# Nanobody Recognition of an Anti-Sigma Factor Antagonist

A helical isoleucine sits at the centre of the site examined here, on the anti-sigma factor antagonist of Hydrogenophilales bacterium 28-61-23. None of the binders has been made or assayed; structures and binding effects alike are computed.

Target sequence: MQIKLEAAPNKAVLKLNGRFDFHSHRDFRTAYEDAMQETGVHEIVIDFQDVDYLDSSALGMLLLLREKSEAVGKTVSLTGLQGMVKQVLEIANFGKLFTVTG

Starting nanobody: QVQLVEYGGGSVQAGGYLRLSCVASGSISGSIALGWYRQAPGKERELVASIYRDGSINYADSVKGRFTISRDNAKNTVYLQMNSLKPEDTAVYYCAALYSLIELRIYWGQGTQVTVSS

The predicted pose of the binder on its target:
Amino acid sequence: MQIKLEAAPNKAVLKLNGRFDFHSHRDFRTAYEDAMQETGVHEIVIDFQDVDYLDSSALGMLLLLREKSEAVGKTVSLTGLQGMVKQVLEIANFGKLFTVTG
Amino acid sequence: QVQLVEYGGGSVQAGGYLRLSCVASGSISGSIALGWYRQAPGKERELVASIYRDGSINYADSVKGRFTISRDNAKNTVYLQMNSLKPEDTAVYYCAALYSLIELRIYWGQGTQVTVSS
């Protein structure tokens, strides 16, 4: 999975490309830890537009990101959900844990 | 492993009602989540309603107050009561079950057509 960090006013956008699975763990953690250290960033946005697969390790990585972001007063939102990724995250009730936008 | 079969689809006029049922070949009491999705022609499949092991329920905003999800674990059946139907509710409705966050496999029914005419 490739990750592109894009800055926006008050937020950092992590654009994910490919399969979000166990092999993505190091790169995903590095990217969101970089975003958390930005003093002007209050929201971390995970963009799934180009993600067509996730596994159970991806769910764990999202939950850990949420926990770490809350500890430093930052929110996490998910965007660009489509296909299997959207279906799984919806029925797994991740809308209760994250802001999900269009 | 688990097979889901939907029943109760059909054609109704706007303002009407339908009750869908979904019968599972295995126990639904072990599921993490049960739900109904729908897919209109040319559109993505969307979650309509879900019911969870702890009894919590979610609805899509477009159906809140009109649709009710429920289940009967003894009959391995999940239901969708659809009231005040609108033409935009026209779609194929699919039953869905999630049993494990480790496997992350959604078991799907074959779908049942719901058509709402104005």
């Amino acid at each position: 999975m490739q990750i592109k960090l894009e800055a926006a006013p008050n937020k950092a956008v992590l654009k994910l490309n490919g399969r979000f699975d166990f092999h993505s763990h190091r790169d995903f953690r590095t990217a969101y830890e970089d975003a958390m250290q930005e003093t002007g960033v209050h929201e971390i946005v995970i963009d799934f537009q180009d993600v067509d697969y996730l596994d159970s390790s991806a769910l764990g990585m999202l939950l850990l990101l949420r926990e770490k972001s809350e500890a430093v007063g930052k929110t996490v939102s998910l965007t660009g959900l489509q296909g299997m990724v959207k279906q799984v995250l919806e029925i797994a009730n991740f809308g209760k844990l994250f802001t999900v936008t269009g | 492993q688990v097979q889901l079969v939907e029943y109760g689809g059909g054609s109704v006029q706007a303002g009407g009602y339908l009750r869908l049922s979904c019968v599972a070949s295995g126990s639904i009491s072990g599921s993490i989540a049960l739900g109904w999705y729908r897919q209109a022609p040319g559109k993505e499949r969307e979650l309509v309603a879900s019911i969870y092991r702890d009894g919590s329920i979610n609805y899509a905003d477009s159906v809140k107050g009109r649709f009710t999800i429920s289940r009967d674990n003894a009959k391995n059946t999940v239901y969708l009561q659809m009231n005040s139907l609108k033409p935009e509710d026209t779609a194929v409705y699919y039953c869905a079950a999630l049993y494990s966050l480790i496997e992350l496999r959604i078991y799907w029914g074959q779908g049942t057509q719901v058509t709402v005419s104005s």

Numbering is sequential, not by antibody convention. That isoleucine, target Ile91, shares a helical surface with Gln87, Val88, Glu90 and Ala92, followed by the loop residue Asn93. A second target patch spans Tyr53 to Leu59. Each candidate carries mutations in the binder and is compared with its parent, the incumbent or best design so far.

## CDR3 and its neighbours

The first candidate has valine in place of Ile106, a CDR3 residue resting against target Gln87, Val88 and Ile91. The predicted effect on binding is detrimental. Valine reaches only Val88, and binder Asn58 loses its hydrogen bond to target Asn93, so reduced coverage of the site is a plausible cause.

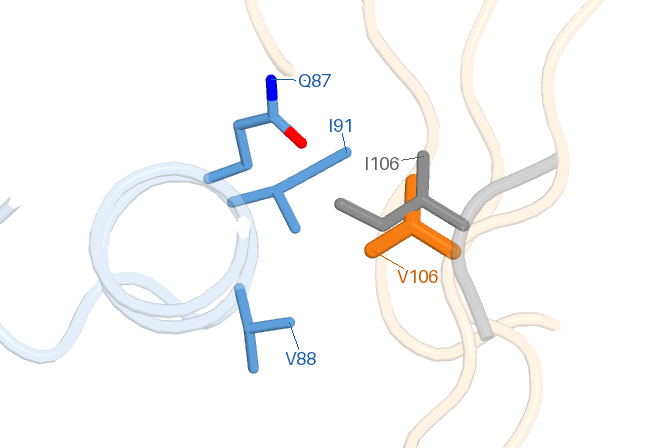
Valine (orange) in place of Ile106 (gray), with target Gln87, Val88 and Ile91 (blue). Dashes in these pictures mark polar contacts in a single prediction; some don't hold up in repeat predictions, and the text doesn't count them.

Methionine in place of Ala33, which touches target Ile91, comes with asparagine in place of Leu104, which covers target Asp55, Ser56, Leu59 and Val88. The pair greatly weakens predicted binding, and no reliable pose emerges. Crowding at Ile91 or loss of a hydrophobic anchor could be responsible.

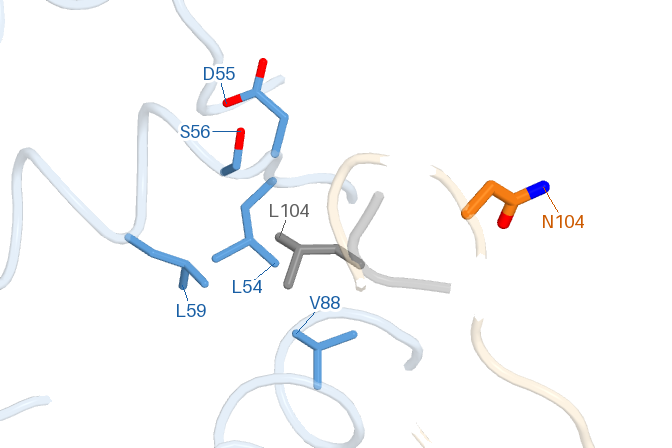
Asparagine in place of Leu104, overlaid on the earlier pose beside target Leu59 and Val88.

Serine in place of Ile102, which grazes target Ser56, accompanies valine in place of Ile106 at the helix. The modelled association seems to hold, and the incumbent stays. Serine makes no steady contact, valine meets target Gln87 and Val88, and the pose shifts. New hydrogen bonds from binder Ser50 may offset those lost by binder Tyr37 and Tyr52.

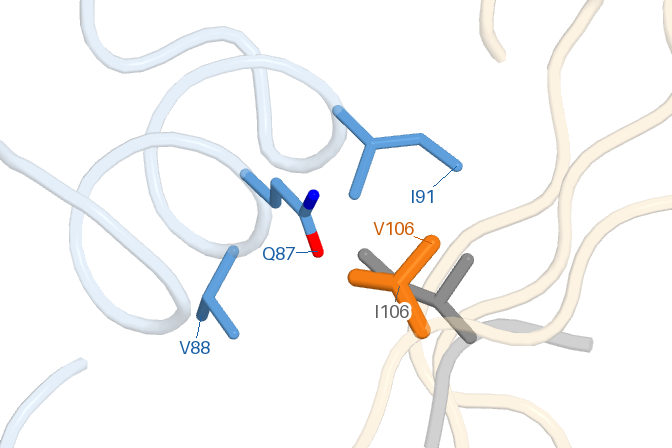
Valine in place of Ile106, with target Gln87, Val88 and Ile91.

Aspartate in place of Ser100 alters a CDR3 position with no steady partner. Taken alone, this variant may well bind as tightly as the incumbent, by prediction, and is not retained. Aspartate likewise finds no partner, which probably explains the indifference.

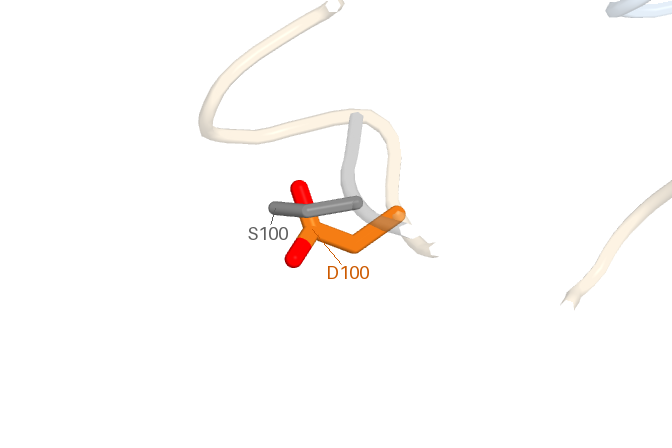
Aspartate in place of Ser100, with no target residue near enough to draw.

Proline in place of Tyr52 is paired with tyrosine in place of Leu98. Tyr52 hydrogen-bonds to the backbone of target Ile91, while Leu98 lies against target Ile91 and Ala92. The computed effect is severely detrimental, leaving the complex undefined. Proline may distort CDR2, or the ring at 98 may not fit.

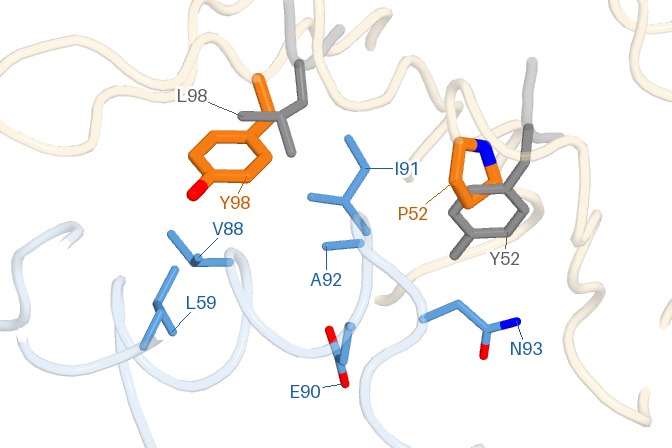
Proline in place of Tyr52 and tyrosine in place of Leu98, around target Ile91, Ala92 and Asn93.

Valine in place of Leu98 and arginine in place of Leu104 alter the leucines facing target Ile91 and Leu59, respectively. Together they sharply weaken predicted binding. No dependable arrangement appears, perhaps because valine leaves a gap or arginine brings charge to a hydrophobic patch.

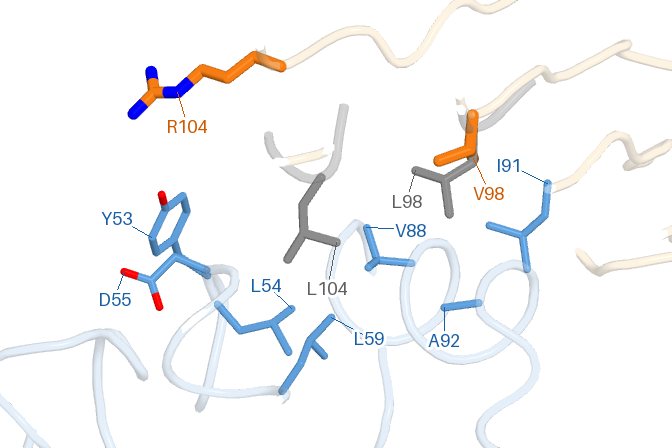
Valine in place of Leu98 and arginine in place of Leu104, overlaid on the earlier pose near target Leu59, Val88 and Ile91.

## The flanking loops and the surroundings of target Ile91

Leucine in place of Tyr52, a partner of target Ile91 and Asn93, is combined with glycine in place of Glu103, which has no steady contact. The predicted association seems to improve, and this candidate becomes the incumbent. Leucine gives up the tyrosine's hydrogen bond but meets target Ala92 and Asn93, while binder Ser50 now bonds to the Ile91 backbone. The Gly103 backbone hydrogen-bonds to target Tyr53, possibly helped by glycine's flexibility. Neither mutation can be credited separately.

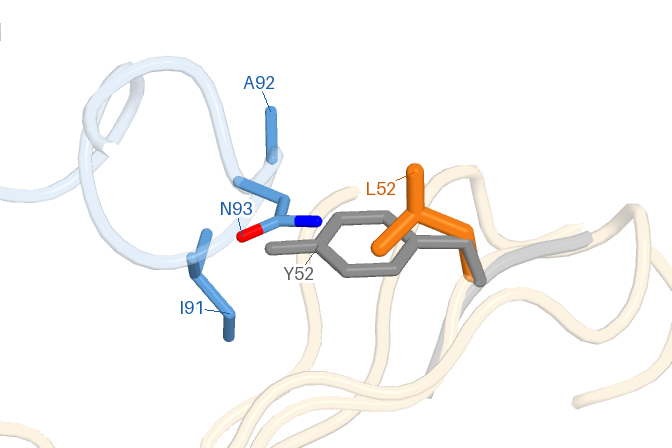
Leucine in place of Tyr52, with the old binder overlaid on the new pose near target Ile91, Ala92 and Asn93.

Tyrosine in place of Leu34, which skims target Ile91, joins glutamine in place of Ser50, which bonds to that residue's backbone. The calculation suggests this variant may well bind far less tightly than the incumbent. Its placement is unresolved, and either larger side chain might disturb the surface that receives Ile91.

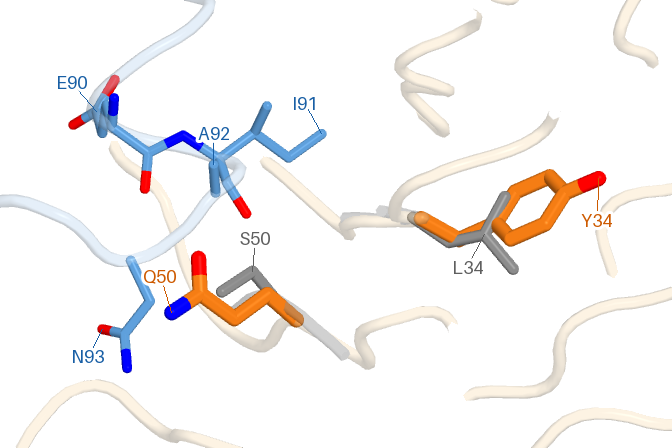
Tyrosine in place of Leu34 and glutamine in place of Ser50, with target Glu90 through Asn93.

Leucine in place of Gly35, at the edge of target Ile91, comes with phenylalanine in place of Leu104, which now adds a backbone hydrogen bond with target Leu54 to its earlier contacts. The predicted effect is strongly detrimental. No credible pose remains, and excess bulk at either position is a reasonable inference.

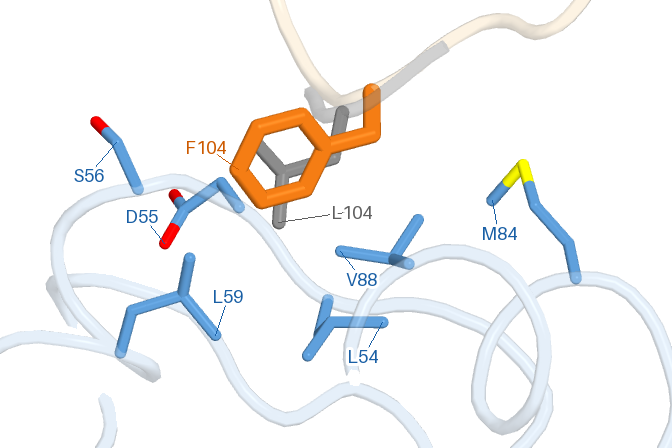
Phenylalanine in place of Leu104, with target Leu54, Leu59, Met84 and Val88.

Glutamate in place of Leu98, now seated against target Val88 and Ile91, greatly weakens computed binding. The binder has no settled position. This single mutation suggests that a carboxylate is too costly to bury against these nonpolar side chains.

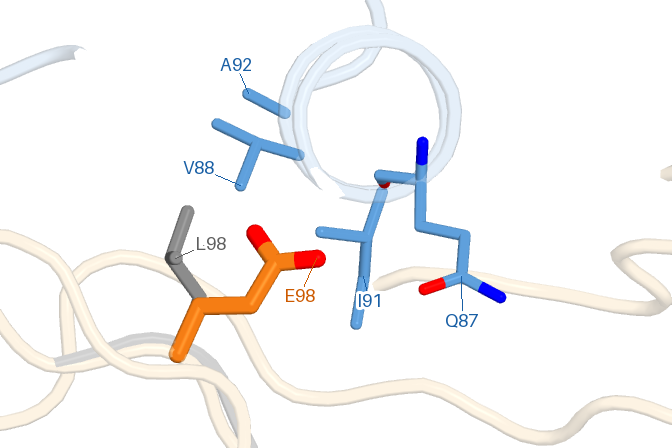
Glutamate in place of Leu98, overlaid on the earlier pose beside target Val88 and Ile91.

Phenylalanine in place of Leu101, which lacks a steady partner, accompanies valine in place of Ile106, which touches target Gln87 and Val88. The modelled association seems to improve, and both mutations are carried forward. Valine keeps those partners, phenylalanine gains none, and binder Tyr37 and Ser50 lose hydrogen bonds to the target backbone. The contacts do not explain the gain.

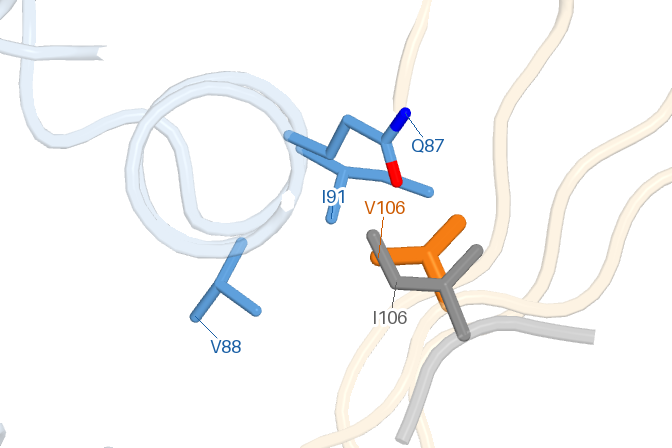
Valine in place of Ile106, beside target Gln87, Val88 and Ile91.

Tyrosine in place of Ala33 and leucine in place of Ala96 enlarge residues that respectively meet and brush target Ile91. By prediction, this variant may well bind much less tightly than the incumbent. No trustworthy complex results, plausibly because the added bulk fills space that Ile91 needs.

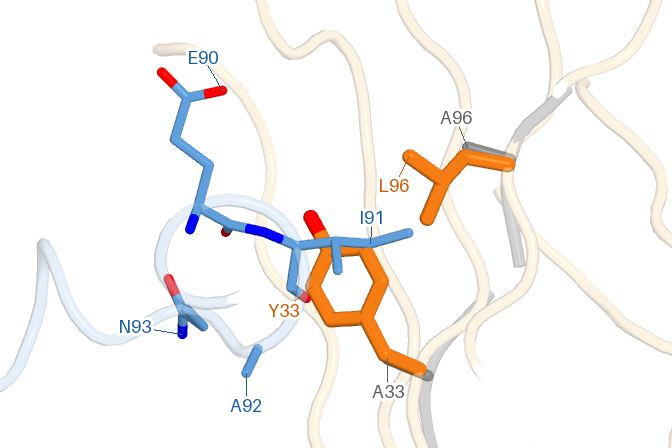
Tyrosine in place of Ala33 and leucine in place of Ala96, overlaid on the earlier pose near target Glu90 through Asn93.

Serine in place of Asn58, which hydrogen-bonds to target Asn93 and touches target Lys96, is paired with isoleucine in place of Leu104, which spans both target patches. The expected effect on binding is highly detrimental, and the pose is uncertain. Serine may be too short, or isoleucine's branching near the backbone may spoil the fit.

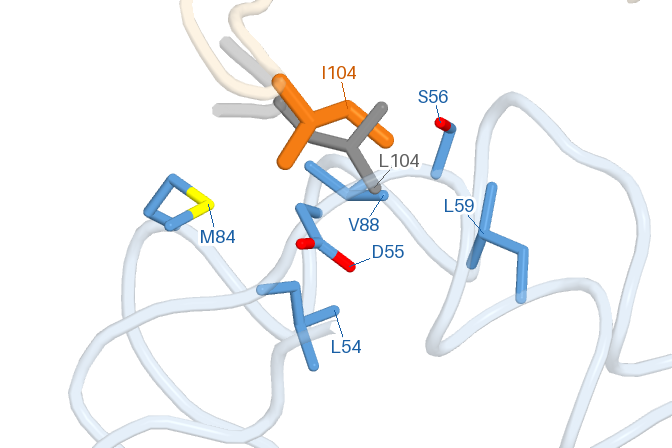
Isoleucine in place of Leu104, with target Leu54, Leu59, Met84 and Val88.

Tryptophan in place of Ala97, a marginal neighbour of target Ile91, weakens predicted binding. The large ring remains just as marginal, although binder Ser50 recovers its contacts with Ile91. These interactions leave the decline unexplained.

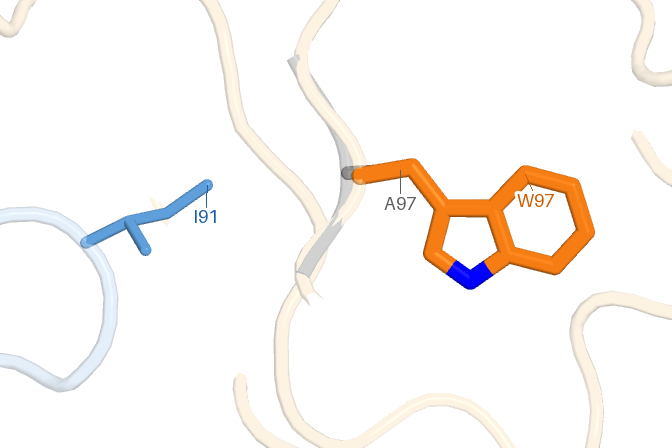
Tryptophan in place of Ala97, with target Ile91.

Isoleucine in place of Gly35, which scarcely reaches target Ile91, joins methionine in place of Leu98, which covers target Val88 and Ile91. The computed association seems to deteriorate drastically, with no clear docking. Crowding at 35 or a less well-fitting chain at 98 could account for it.

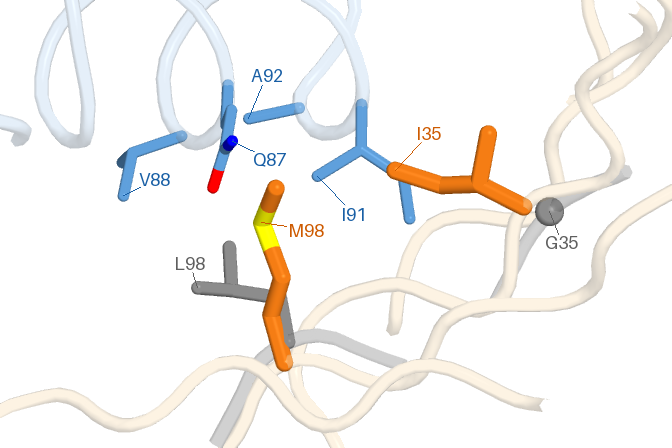
Isoleucine in place of Gly35 and methionine in place of Leu98, overlaid on the earlier pose near target Val88 and Ile91.

Aspartate in place of Leu52, which rests on target Ala92, comes with isoleucine in place of Leu98, beside target Val88 and Ile91. As modelled, this variant may well bind far less tightly than the incumbent. Its contacts cannot be assigned; charge near Ala92 and altered branching at 98 are both possible causes.

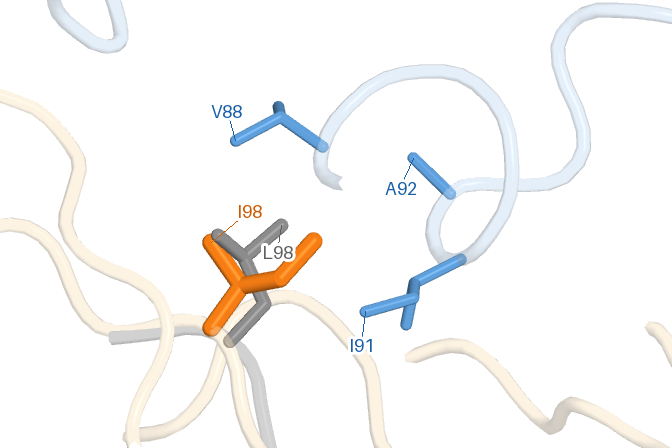
Isoleucine in place of Leu98, with target Val88, Ile91 and Ala92.

Phenylalanine in place of Leu52, again with isoleucine in place of Leu98, affects the same contacts. The predicted effect is severely detrimental, with no reliable geometry. Since the starting design accommodates an aromatic ring at 52, suspicion falls on the shared isoleucine, though it is never tried alone.

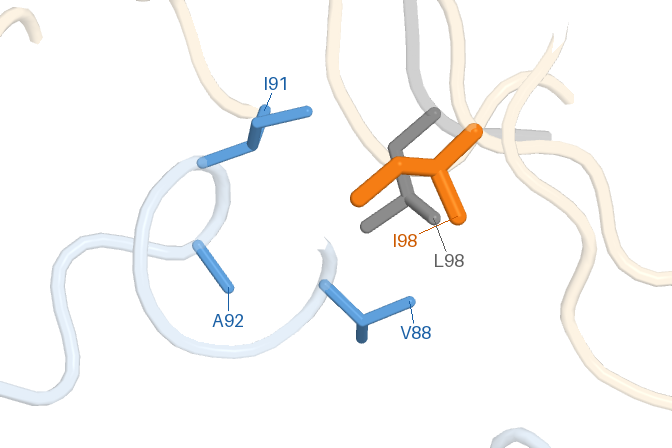
Isoleucine in place of Leu98, facing target Val88, Ile91 and Ala92.

## The CDR3 tip and target Tyr53 to Ser56

Tryptophan in place of Ile102, which lightly brushes target Tyr53, weakens modelled binding. Tryptophan finds no stable partner, and the backbone hydrogen bonds from binder Gly103 and Leu104 to target Tyr53 and Leu54 disappear. The bulky ring probably displaces the loop.

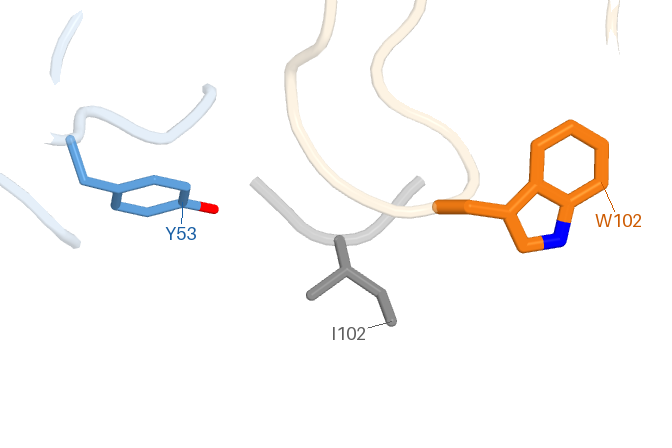
Tryptophan in place of Ile102, with target Tyr53.

With aspartate in place of Ser100, which now just reaches target Ser56, the predicted association seems to improve, and the mutation is kept. Aspartate lies against target Asp55 and Ser56 and hydrogen-bonds to both the backbone and side chain of Ser56. A carboxylate suits the start of a helix, where backbone amides are exposed. The same mutation is neutral in the starting design, so the intervening changes may have brought it within reach.

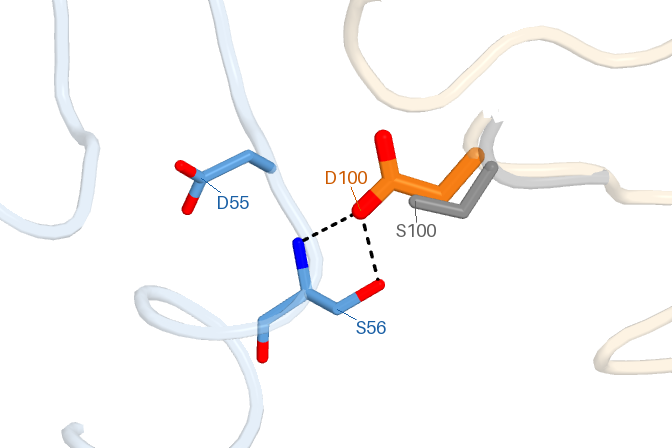
Aspartate in place of Ser100, with target Asp55 and Ser56.

## The interface as a whole

This last candidate is the best overall, with a confidently modelled interface and far better predicted binding than the start. It carries Leu52, Asp100, Phe101, Gly103 and Val106.

Final sequence: QVQLVEYGGGSVQAGGYLRLSCVASGSISGSIALGWYRQAPGKERELVASILRDGSINYADSVKGRFTISRDNAKNTVYLQMNSLKPEDTAVYYCAALYDFIGLRVYWGQGTQVTVSS

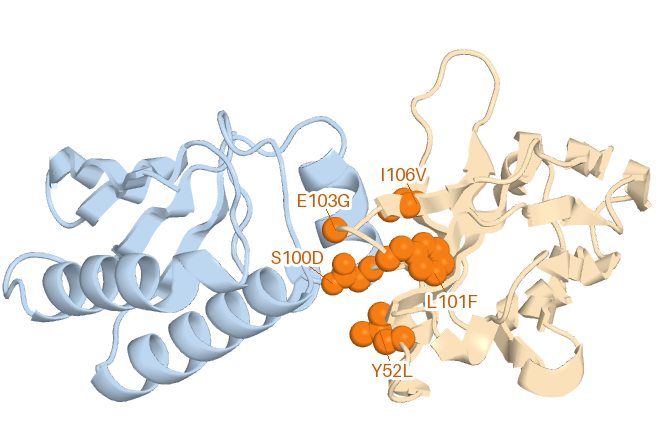
The final complex, with the target pale blue, the binder pale orange and side chains that differ from the start as orange spheres.

The predictions favor a binder with leucine at 98, against target Val88 and Ile91, and leucine at 104, bridging target Leu54, Leu59 and Val88. Every candidate replacing either fares far worse, even with a similar side chain, although only glutamate at 98 is examined alone. They also favor small binder residues at 33, 35, 50, 96 and 97, around target Ile91, with only 97 examined in isolation.

Around this core, the favored binder places leucine at 52 against target Ala92, asparagine at 58 to bond with target Asn93, and framework Tyr37 and Leu47 against target Glu90. An aliphatic residue at 106 meets target Val88, with the choice of valine or isoleucine depending on context. In CDR3, the Gly103 and Leu104 backbones engage target Tyr53 and Leu54, and aspartate at 100 helps when it can reach target Ser56. The predictions argue against charge in the hydrophobic core, added bulk around target Ile91, and tryptophan at binder position 102.